The target is a bacterial DUF2442 domain-containing protein, possibly a single domain of it, and the binder is a 91-residue minibinder with four helices. All structures and binding effects here are computed estimates, and would need experiments to confirm them.

Target sequence: MLHLIDAKYVSDYRIWVSFDDGSDGVVNLSNLLKGPIFEPLKEFDQFKAFTVDPELETVVWSNGADLAPEFLKAHLEPNH

Starting design: MLTEEEIEELRRKLEDFIRRQRESDPEVGDRLEEYAEKRFEIVVKASLSEIEKLLEAASEAAPSEDILEEIIRHRFMRALEKIVERRKKEQ

Predicted starting complex, target first:
């Protein structure tokens, strides 16, 4: 399984993530904040308040929303 | 195969999460439960070797377009990974 090592806020709805396979990049989550569990994260104070949960080894927000490392990796922005 | 105790451990972890989400939104709770039960149906019948293959393949799998399914999948697979790692230490 893929595991998230670190995550940091970049700008807008973008976060930088790094994985235990040595890859890293930025994910733009703006189009993914839909539906009941993710809609509250449109508020920037809520969006920025994520952590890397050591048990799940991925990004988790305070309302329990999480995004799998494989999901984040599949949605990395292209380099450049 | 997983033992009955290991299955219950896995089930309790997902059920605790689902219960908290249901308190906020009952429909989300019902959808999460449906996804969790599909995962349990698979793992209850799987050999340990089949489970290890599922864990190895997880990093290459295309994510579901349904984000609630992805949340359950990750929580399920992570808990399953911990059970398998514990068994390897005990051998």

Binder helix 4 supplies most of the contacts. Its Ile67, Leu68 and Ile71 cover a hydrophobic patch formed by target Ile37, Phe38, Leu67 and Phe71, while its His74, Arg75 and Arg78 meet target Leu56, Glu57 and Asp66. Helix 3 lies against the target's N-terminus, and helices 1 and 2 reach the loops around target Gly64 and Pro36. Each step mutates the parent sequence, the best design up to that point, and is compared with it.

## Step 1: position 78

Change: R78G. Predicted verdict: destabilizing for binding. Binder Arg78 lies against target Leu56, forms a salt bridge with target Glu57 and hydrogen-bonds to the backbone of target Glu55. Glycine keeps none of this, and also tends to loosen helices. Binder Lys82 picks up the salt bridge to Glu57, apparently without making up the loss.

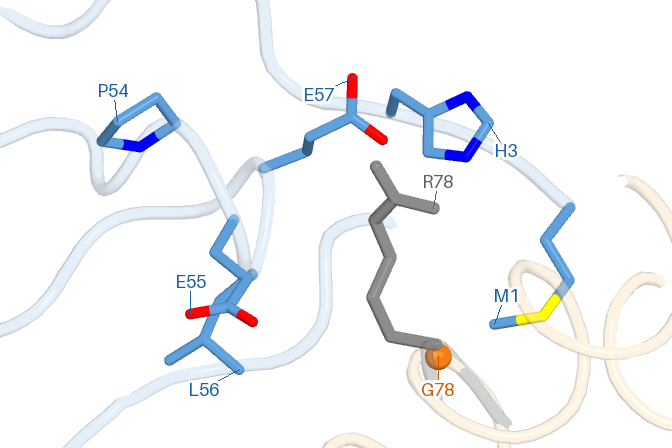
R78G near target Glu55, Leu56 and Glu57, with the old side chain gray, the new one orange and target residues blue. In every panel, a dashed line is a polar contact in that particular model; the discussion ignores those that don't recur across predictions.

## Step 2: position 71

Introduced into this binder, I71K is a large predicted setback for binding. Binder Ile71 rests on target Ile37, Phe38 and Asp66, whereas the lysine variant cannot be placed reliably on the target. Burying a charge beside the hydrophobic patch is the likely cost, even with an aspartate nearby.

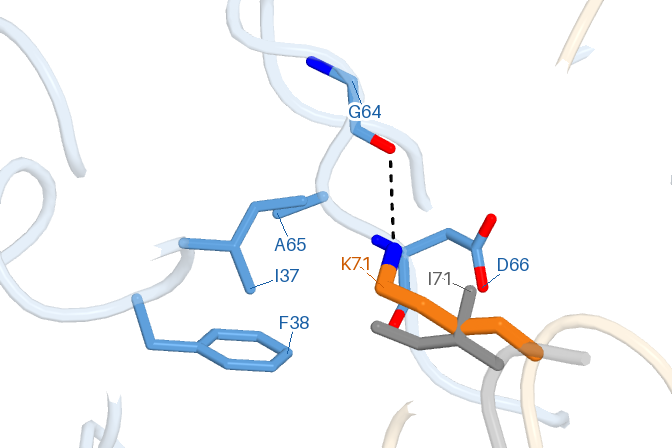
I71K beside target Ile37, Phe38 and Asp66.

## Step 3: positions 28 and 73

According to the structural model, V28F + R73V decreases binding to the target. The ring at binder position 28 contacts target Ile37, where valine touched target Pro36. Binder Val73 cannot keep arginine's salt bridge to target Glu70. That lost charge pair is a plausible cause, though neither mutation is tested alone.

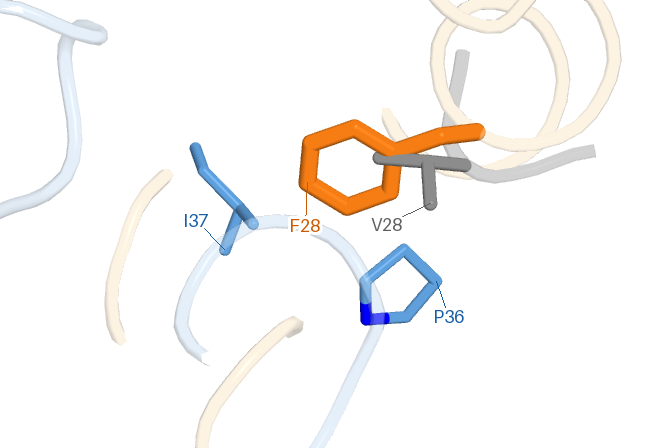
V28F beside target Pro36 and Ile37.

## Step 4: positions 34 and 67

When E34R + I67L is introduced, the predicted complex is much tighter. Binder position 34 has no lasting target contact before or after. Binder Leu67 keeps isoleucine's contacts with target Phe38 and Phe71 but loses target Leu67, and binder Leu68 now reaches target Pro36.

These small shifts hardly explain so large a gain. Leucine may sit better in the helix, or the charge reversal may act indirectly. Both mutations enter the parent sequence.

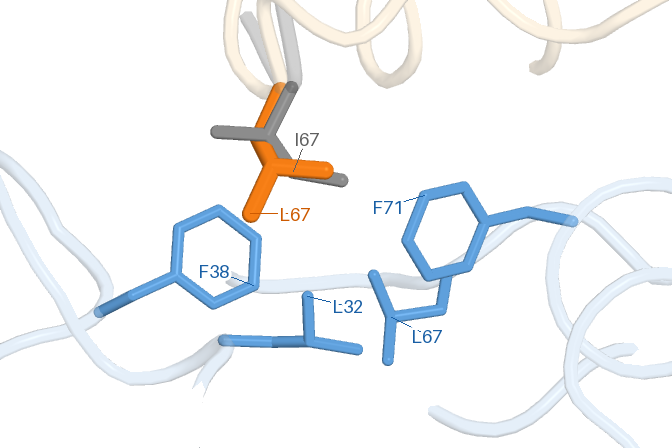
I67L among target Phe38, Leu67 and Phe71.

## Step 5: positions 57 and 67

The change is A57I + L67P, and the computed verdict is destabilizing for binding. Binder position 57 stays off the interface. Binder Pro67 still touches target Phe38 but gives up target Phe71. Proline's shorter reach and its strain on a helical backbone could both contribute.

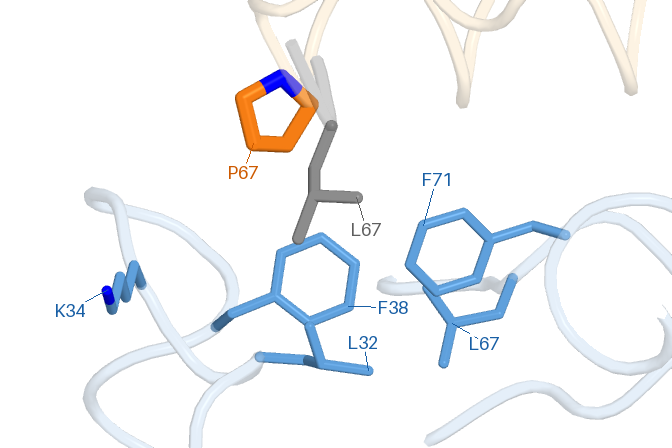
L67P near target Phe38 and Phe71.

## Step 6: position 81

In this binder, E81D is a predicted setback. Binder Glu81 lies against target Met1 and His3 and hydrogen-bonds to the histidine, despite sitting near the like charge of target Glu57. Aspartate, one methylene shorter, retains only Met1. Reaching His3 appears to take more than the right charge.

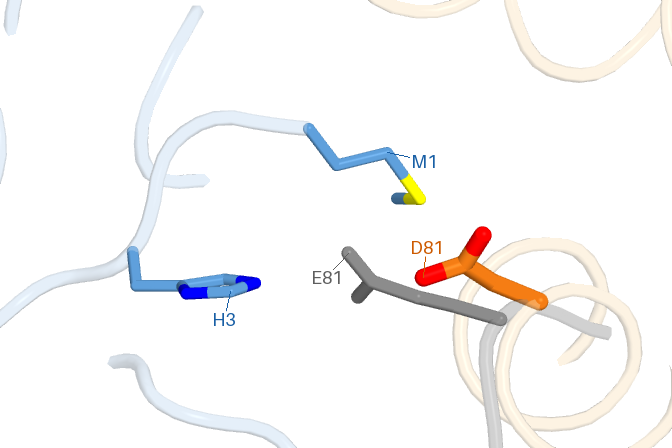
E81D beside target Met1 and His3.

## Step 7: position 70

In the structural model, E70L increases binding to the target. Binder Glu70 only grazes target Ala68, while leucine settles against both Ala68 and target Phe71. Replacing a poorly engaged charge with a nonpolar side chain probably extends the hydrophobic interface. Although binder Arg75 loses its hydrogen bond to the backbone of target Gly64, E70L is carried forward.

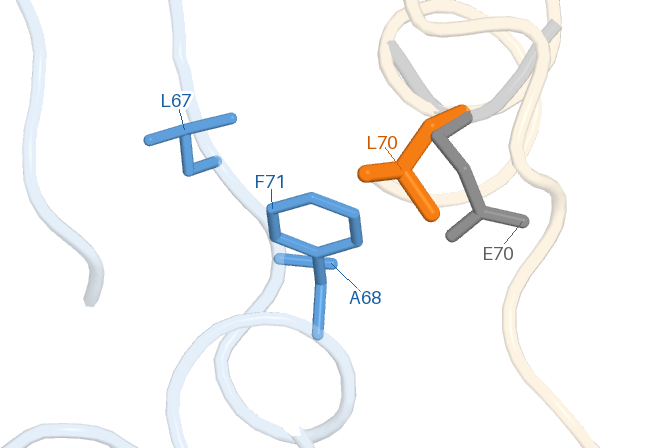
E70L beside target Ala68 and Phe71.

## Step 8: positions 58, 63 and 77

With A58V + P63L + M77F, the complex is predicted to be tighter. Binder Val58 rests on target Met1, which alanine only brushed, and binder Phe77 takes over methionine's contact with that same residue. Binder Leu63 keeps proline's contact with target Phe71 but loses target Ala74. Binder Ser59 also gains a hydrogen bond to the backbone of target Leu2.

A snugger fit around the target's N-terminus may be responsible, but the credit cannot be divided. All three mutations join the parent sequence.

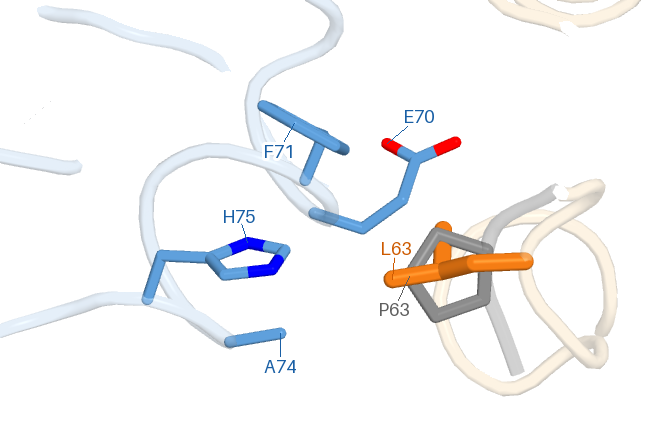
P63L near target Phe71 and Ala74.

## Step 9: positions 17 and 77

Change: F17V + F77W. Predicted verdict: strongly destabilizing for binding. Binder Phe17 covers target Gly64, whose lack of a side chain lets a ring approach closely, and valine scarcely reaches it. Binder Trp77 still contacts target Met1, but the hydrogen bond from binder Ser59 to target Leu2 disappears. Too little bulk at 17, too much at 77, or both could be at fault.

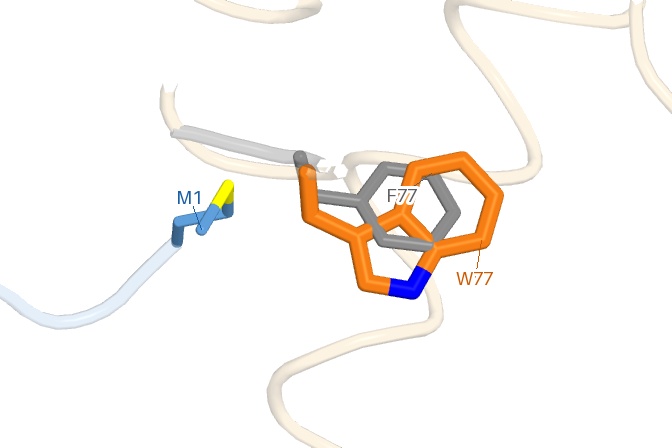
F77W beside target Met1.

## Step 10: positions 58 and 78

V58I + R78L is a major predicted setback for binding. Binder Ile58 touches target Met1, as valine does. Binder Leu78 contacts target Met1 and Leu56, but cannot supply arginine's bonds to target Glu55 and Glu57. Binder Phe17 and Gln21 lose their target contacts too. As in step 1, this acidic stretch seems to favor arginine.

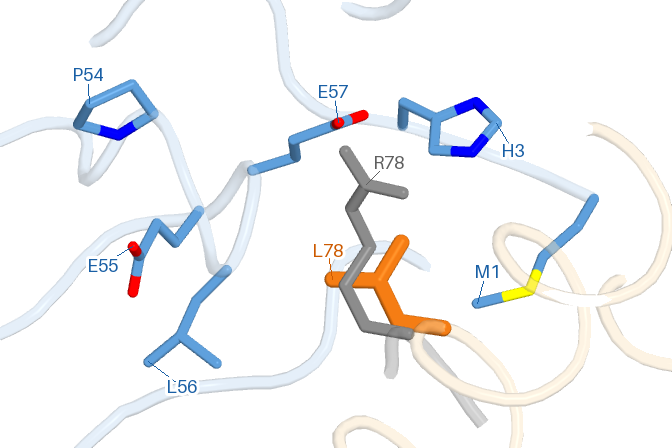
R78L near target Met1, Glu55, Leu56 and Glu57.

## Step 11: positions 40 and 64

According to the model, F40M + S64P increases binding. Neither binder position holds a steady target contact before or after, so the effect is presumably indirect. Proline may stiffen the loop before helix 4, and methionine may adjust the binder's internal packing. Elsewhere, binder Leu67 gains target Leu67, binder Leu70 regains target Ala68, and binder Arg78 regains target Met1. The parent sequence takes both mutations.

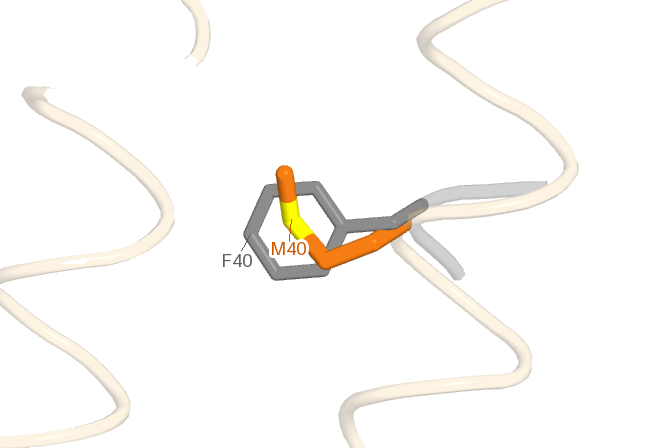
F40M, with no target residue close enough to be drawn.

## Step 12: positions 28, 77 and 81

When V28T + F77I + E81Q is introduced, the modelled complex is much weaker. The more polar binder Thr28 loses valine's contacts with target Pro36 and Ile37. Binder Ile77 stays on target Met1, but binder Gln81 only skims Met1 and His3, without glutamate's hydrogen bond. Removing the like charge near target Glu57 does not rescue this combination.

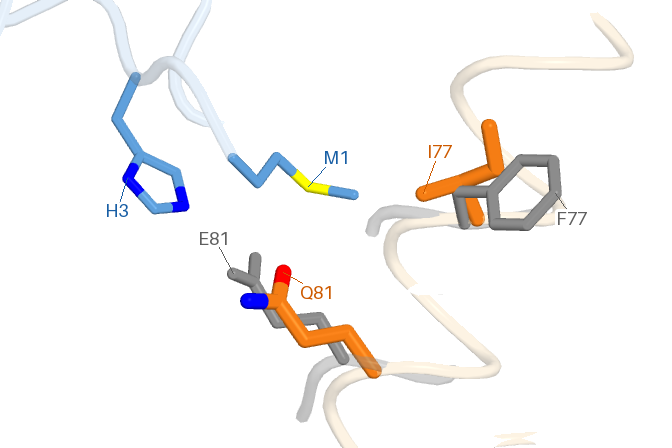
E81Q and F77I beside target Met1 and His3.

## Step 13: positions 63, 71 and 74

For L63Y + I71Y + H74Q, the computed verdict is strongly destabilizing for binding. No dependable pose emerges, so the new contacts are unknown. In the parent sequence, binder Leu63 touches target Glu70 and Phe71, and binder Ile71 touches target Phe38 and Asp66. Binder His74 fits against target Thr58, Ala68 and Pro69 while hydrogen-bonding to the backbone of target Leu56. Reshaping the center of the interface so heavily may spoil the fit.

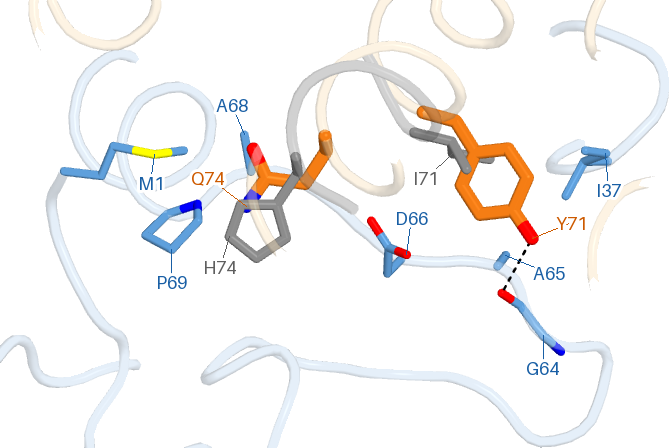
I71Y and H74Q near target Ile37, Asp66, Ala68 and Pro69.

## Step 14: positions 59 and 67

Introduced together, S59Y + L67W is a large predicted setback. Binder Tyr59 trades serine's hydrogen bond to the backbone of target Leu2 for one to target Lys73. Binder Trp67 keeps target Phe38 and Phe71, and reaches target Leu32 in place of Leu67. Both rings find partners, so the contacts do not readily explain the drop; crowding is one possibility.

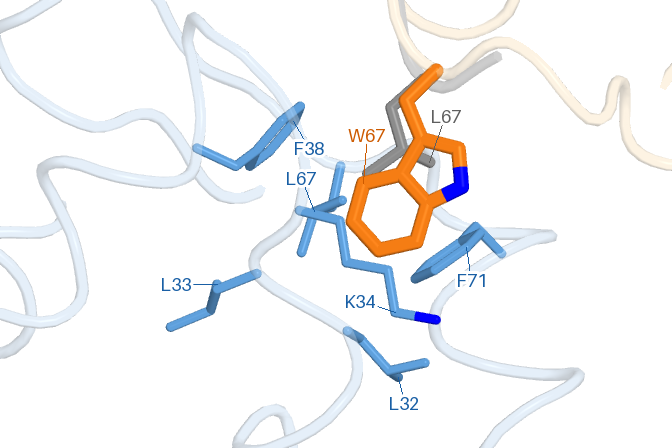
L67W among target Leu32, Phe38, Leu67 and Phe71.

## Step 15: positions 17, 70 and 77

The structural model has F17Y + L70D + F77M decreasing binding. Binder Tyr17 stays on target Gly64 and adds a hydrogen bond to its backbone, and binder Met77 stays on target Met1. Binder Asp70, however, largely loses leucine's contacts with target Ala68 and Phe71. Together with step 7, this suggests that an acid suits that nonpolar surface poorly.

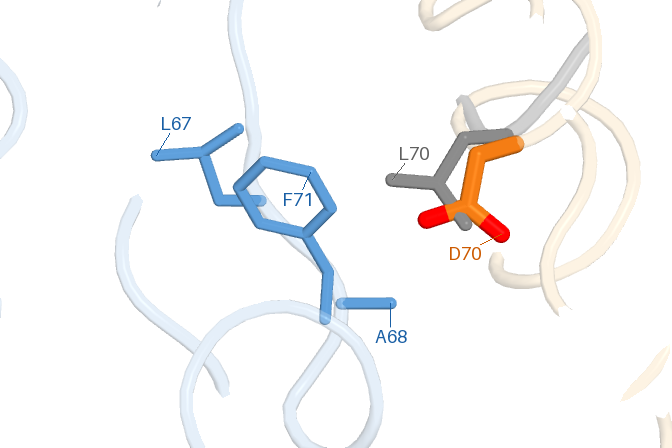
L70D beside target Ala68 and Phe71.

## Step 16: positions 67, 71 and 78

With L67I + I71A + R78Y, the predicted complex is far weaker. Binder Ile67 contacts the same target residues as leucine. Binder Ala71 no longer reaches target Phe38, probably leaving a gap. Binder Tyr78 lies against target His3, Leu56 and Glu57, but lacks arginine's salt bridge and backbone hydrogen bond. Either loss could account for the result.

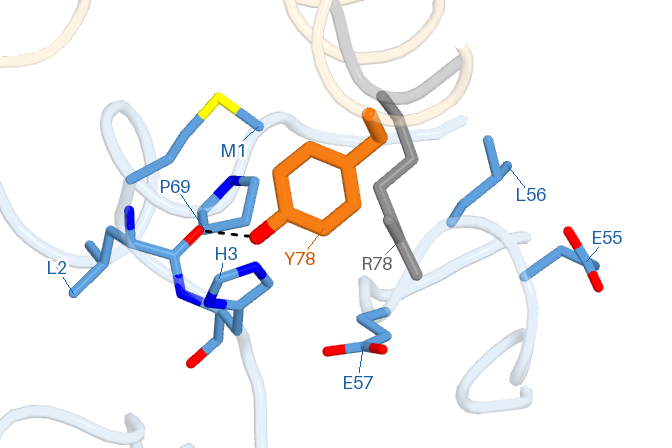
R78Y near target His3, Glu55, Leu56 and Glu57.

## Step 17: positions 63, 77 and 78

Change: L63Y + F77M + R78Y. Predicted verdict: strongly destabilizing for binding. Binder Tyr63 spreads over target Phe71, Ala74 and His75, hydrogen-bonding to the last, and binder Met77 keeps target Met1. Binder Tyr78 touches target Met1, His3, Glu57 and Pro69 and bonds to the backbone of target Leu2. This broader contact apparently cannot replace arginine's bonds to target Glu55 and Glu57, though the other mutations may share the cost.

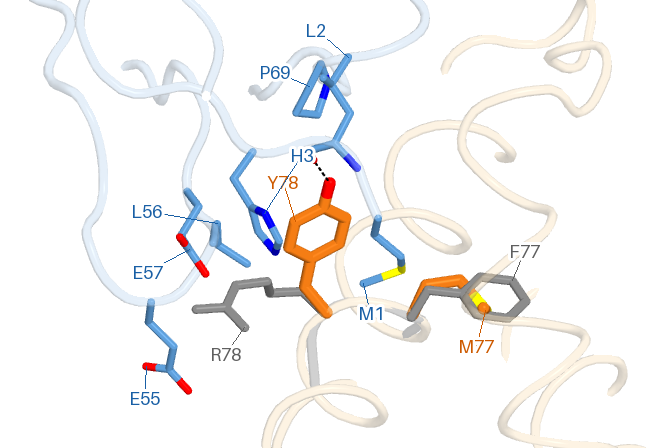
R78Y and F77M near target Met1, Leu2, His3, Glu57 and Pro69.

## Step 18: positions 21 and 81

In this binder, Q21H + E81P is a severe predicted setback. The variant has no trustworthy placement on the target. In the parent sequence, binder Gln21 touches target Ile37 and hydrogen-bonds to the backbone of target Asn63, which histidine may not reproduce. Proline at binder position 81 cannot make glutamate's bond to target His3 and is likely to distort helix 4.

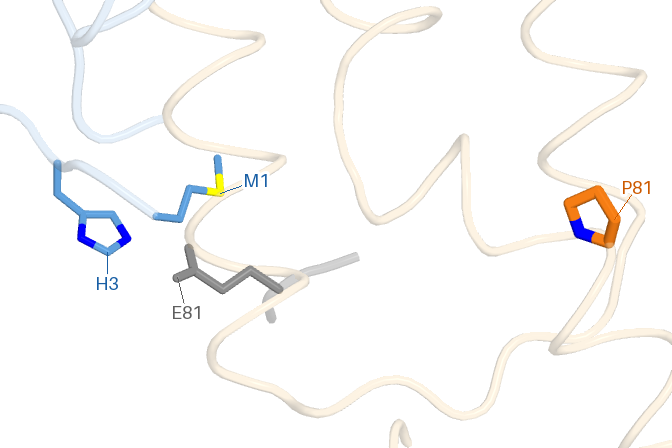
E81P near target Met1 and His3, with the variant laid onto the parent sequence's pose.

## Step 19: positions 59 and 63

According to the model, S59P + L63I sharply decreases binding. Again the pose is too uncertain to read. Proline would remove binder Ser59's hydrogen bond to target Leu2 and could disturb helix 3. Isoleucine, branched closer to the backbone, may fit target Glu70 and Phe71 differently from binder Leu63.

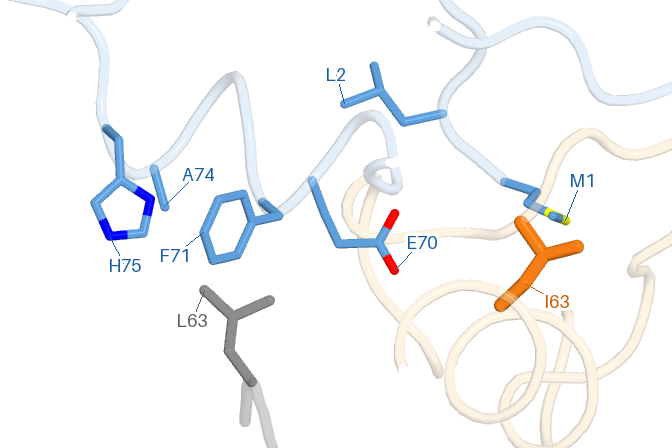
L63I near target Glu70 and Phe71, with the variant laid onto the parent sequence's pose.

## The resulting design

The best design comes from step 11 and carries E34R + F40M + A58V + P63L + S64P + I67L + E70L + M77F. It is predicted to bind much better than the start, with a confidently modelled interface.

Final sequence: MLTEEEIEELRRKLEDFIRRQRESDPEVGDRLERYAEKRMEIVVKASLSEIEKLLEAVSEAALPEDLLELIIRHRFFRALEKIVERRKKEQ

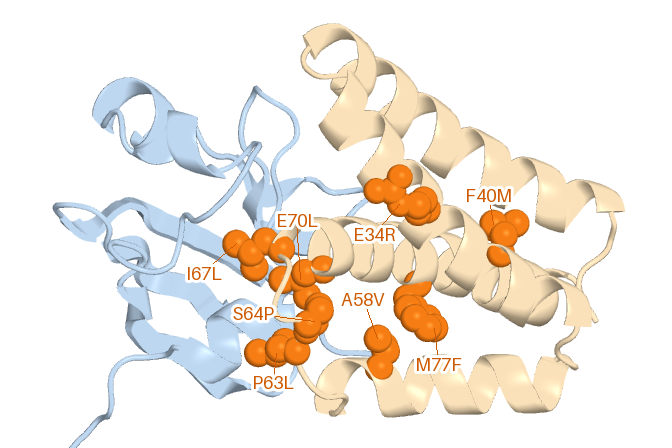
The final complex, with the target pale blue, the binder pale orange and side chains that differ from the start as orange spheres.

## What this target wants

The predictions favor medium-sized aliphatic side chains against target Phe38, Leu67, Ala68 and Phe71: leucine at binder positions 63, 67 and 70, and isoleucine at 71. Binder Phe17 covers target Gly64, Val28 meets target Pro36 and Ile37, and Val58 and Phe77 contact target Met1. Many of these preferences are inferred from combined mutations.

Among polar residues, single mutations support binder Arg78 at target Glu55 and Glu57, and the full length of binder Glu81 at target His3. Binder Arg73, Arg75 and Lys82 pair with target Glu70, Asp66 and Glu55, while binder Gln21, Ser59 and His74 hydrogen-bond to the target's backbone.

The predictions disfavor charge at binder positions 70 and 71, and every tested replacement of Arg78 or Glu81. Variants with tryptophan at 67 or 77, or with proline in a helix, also fare worse, whereas proline at loop position 64 is part of a predicted gain.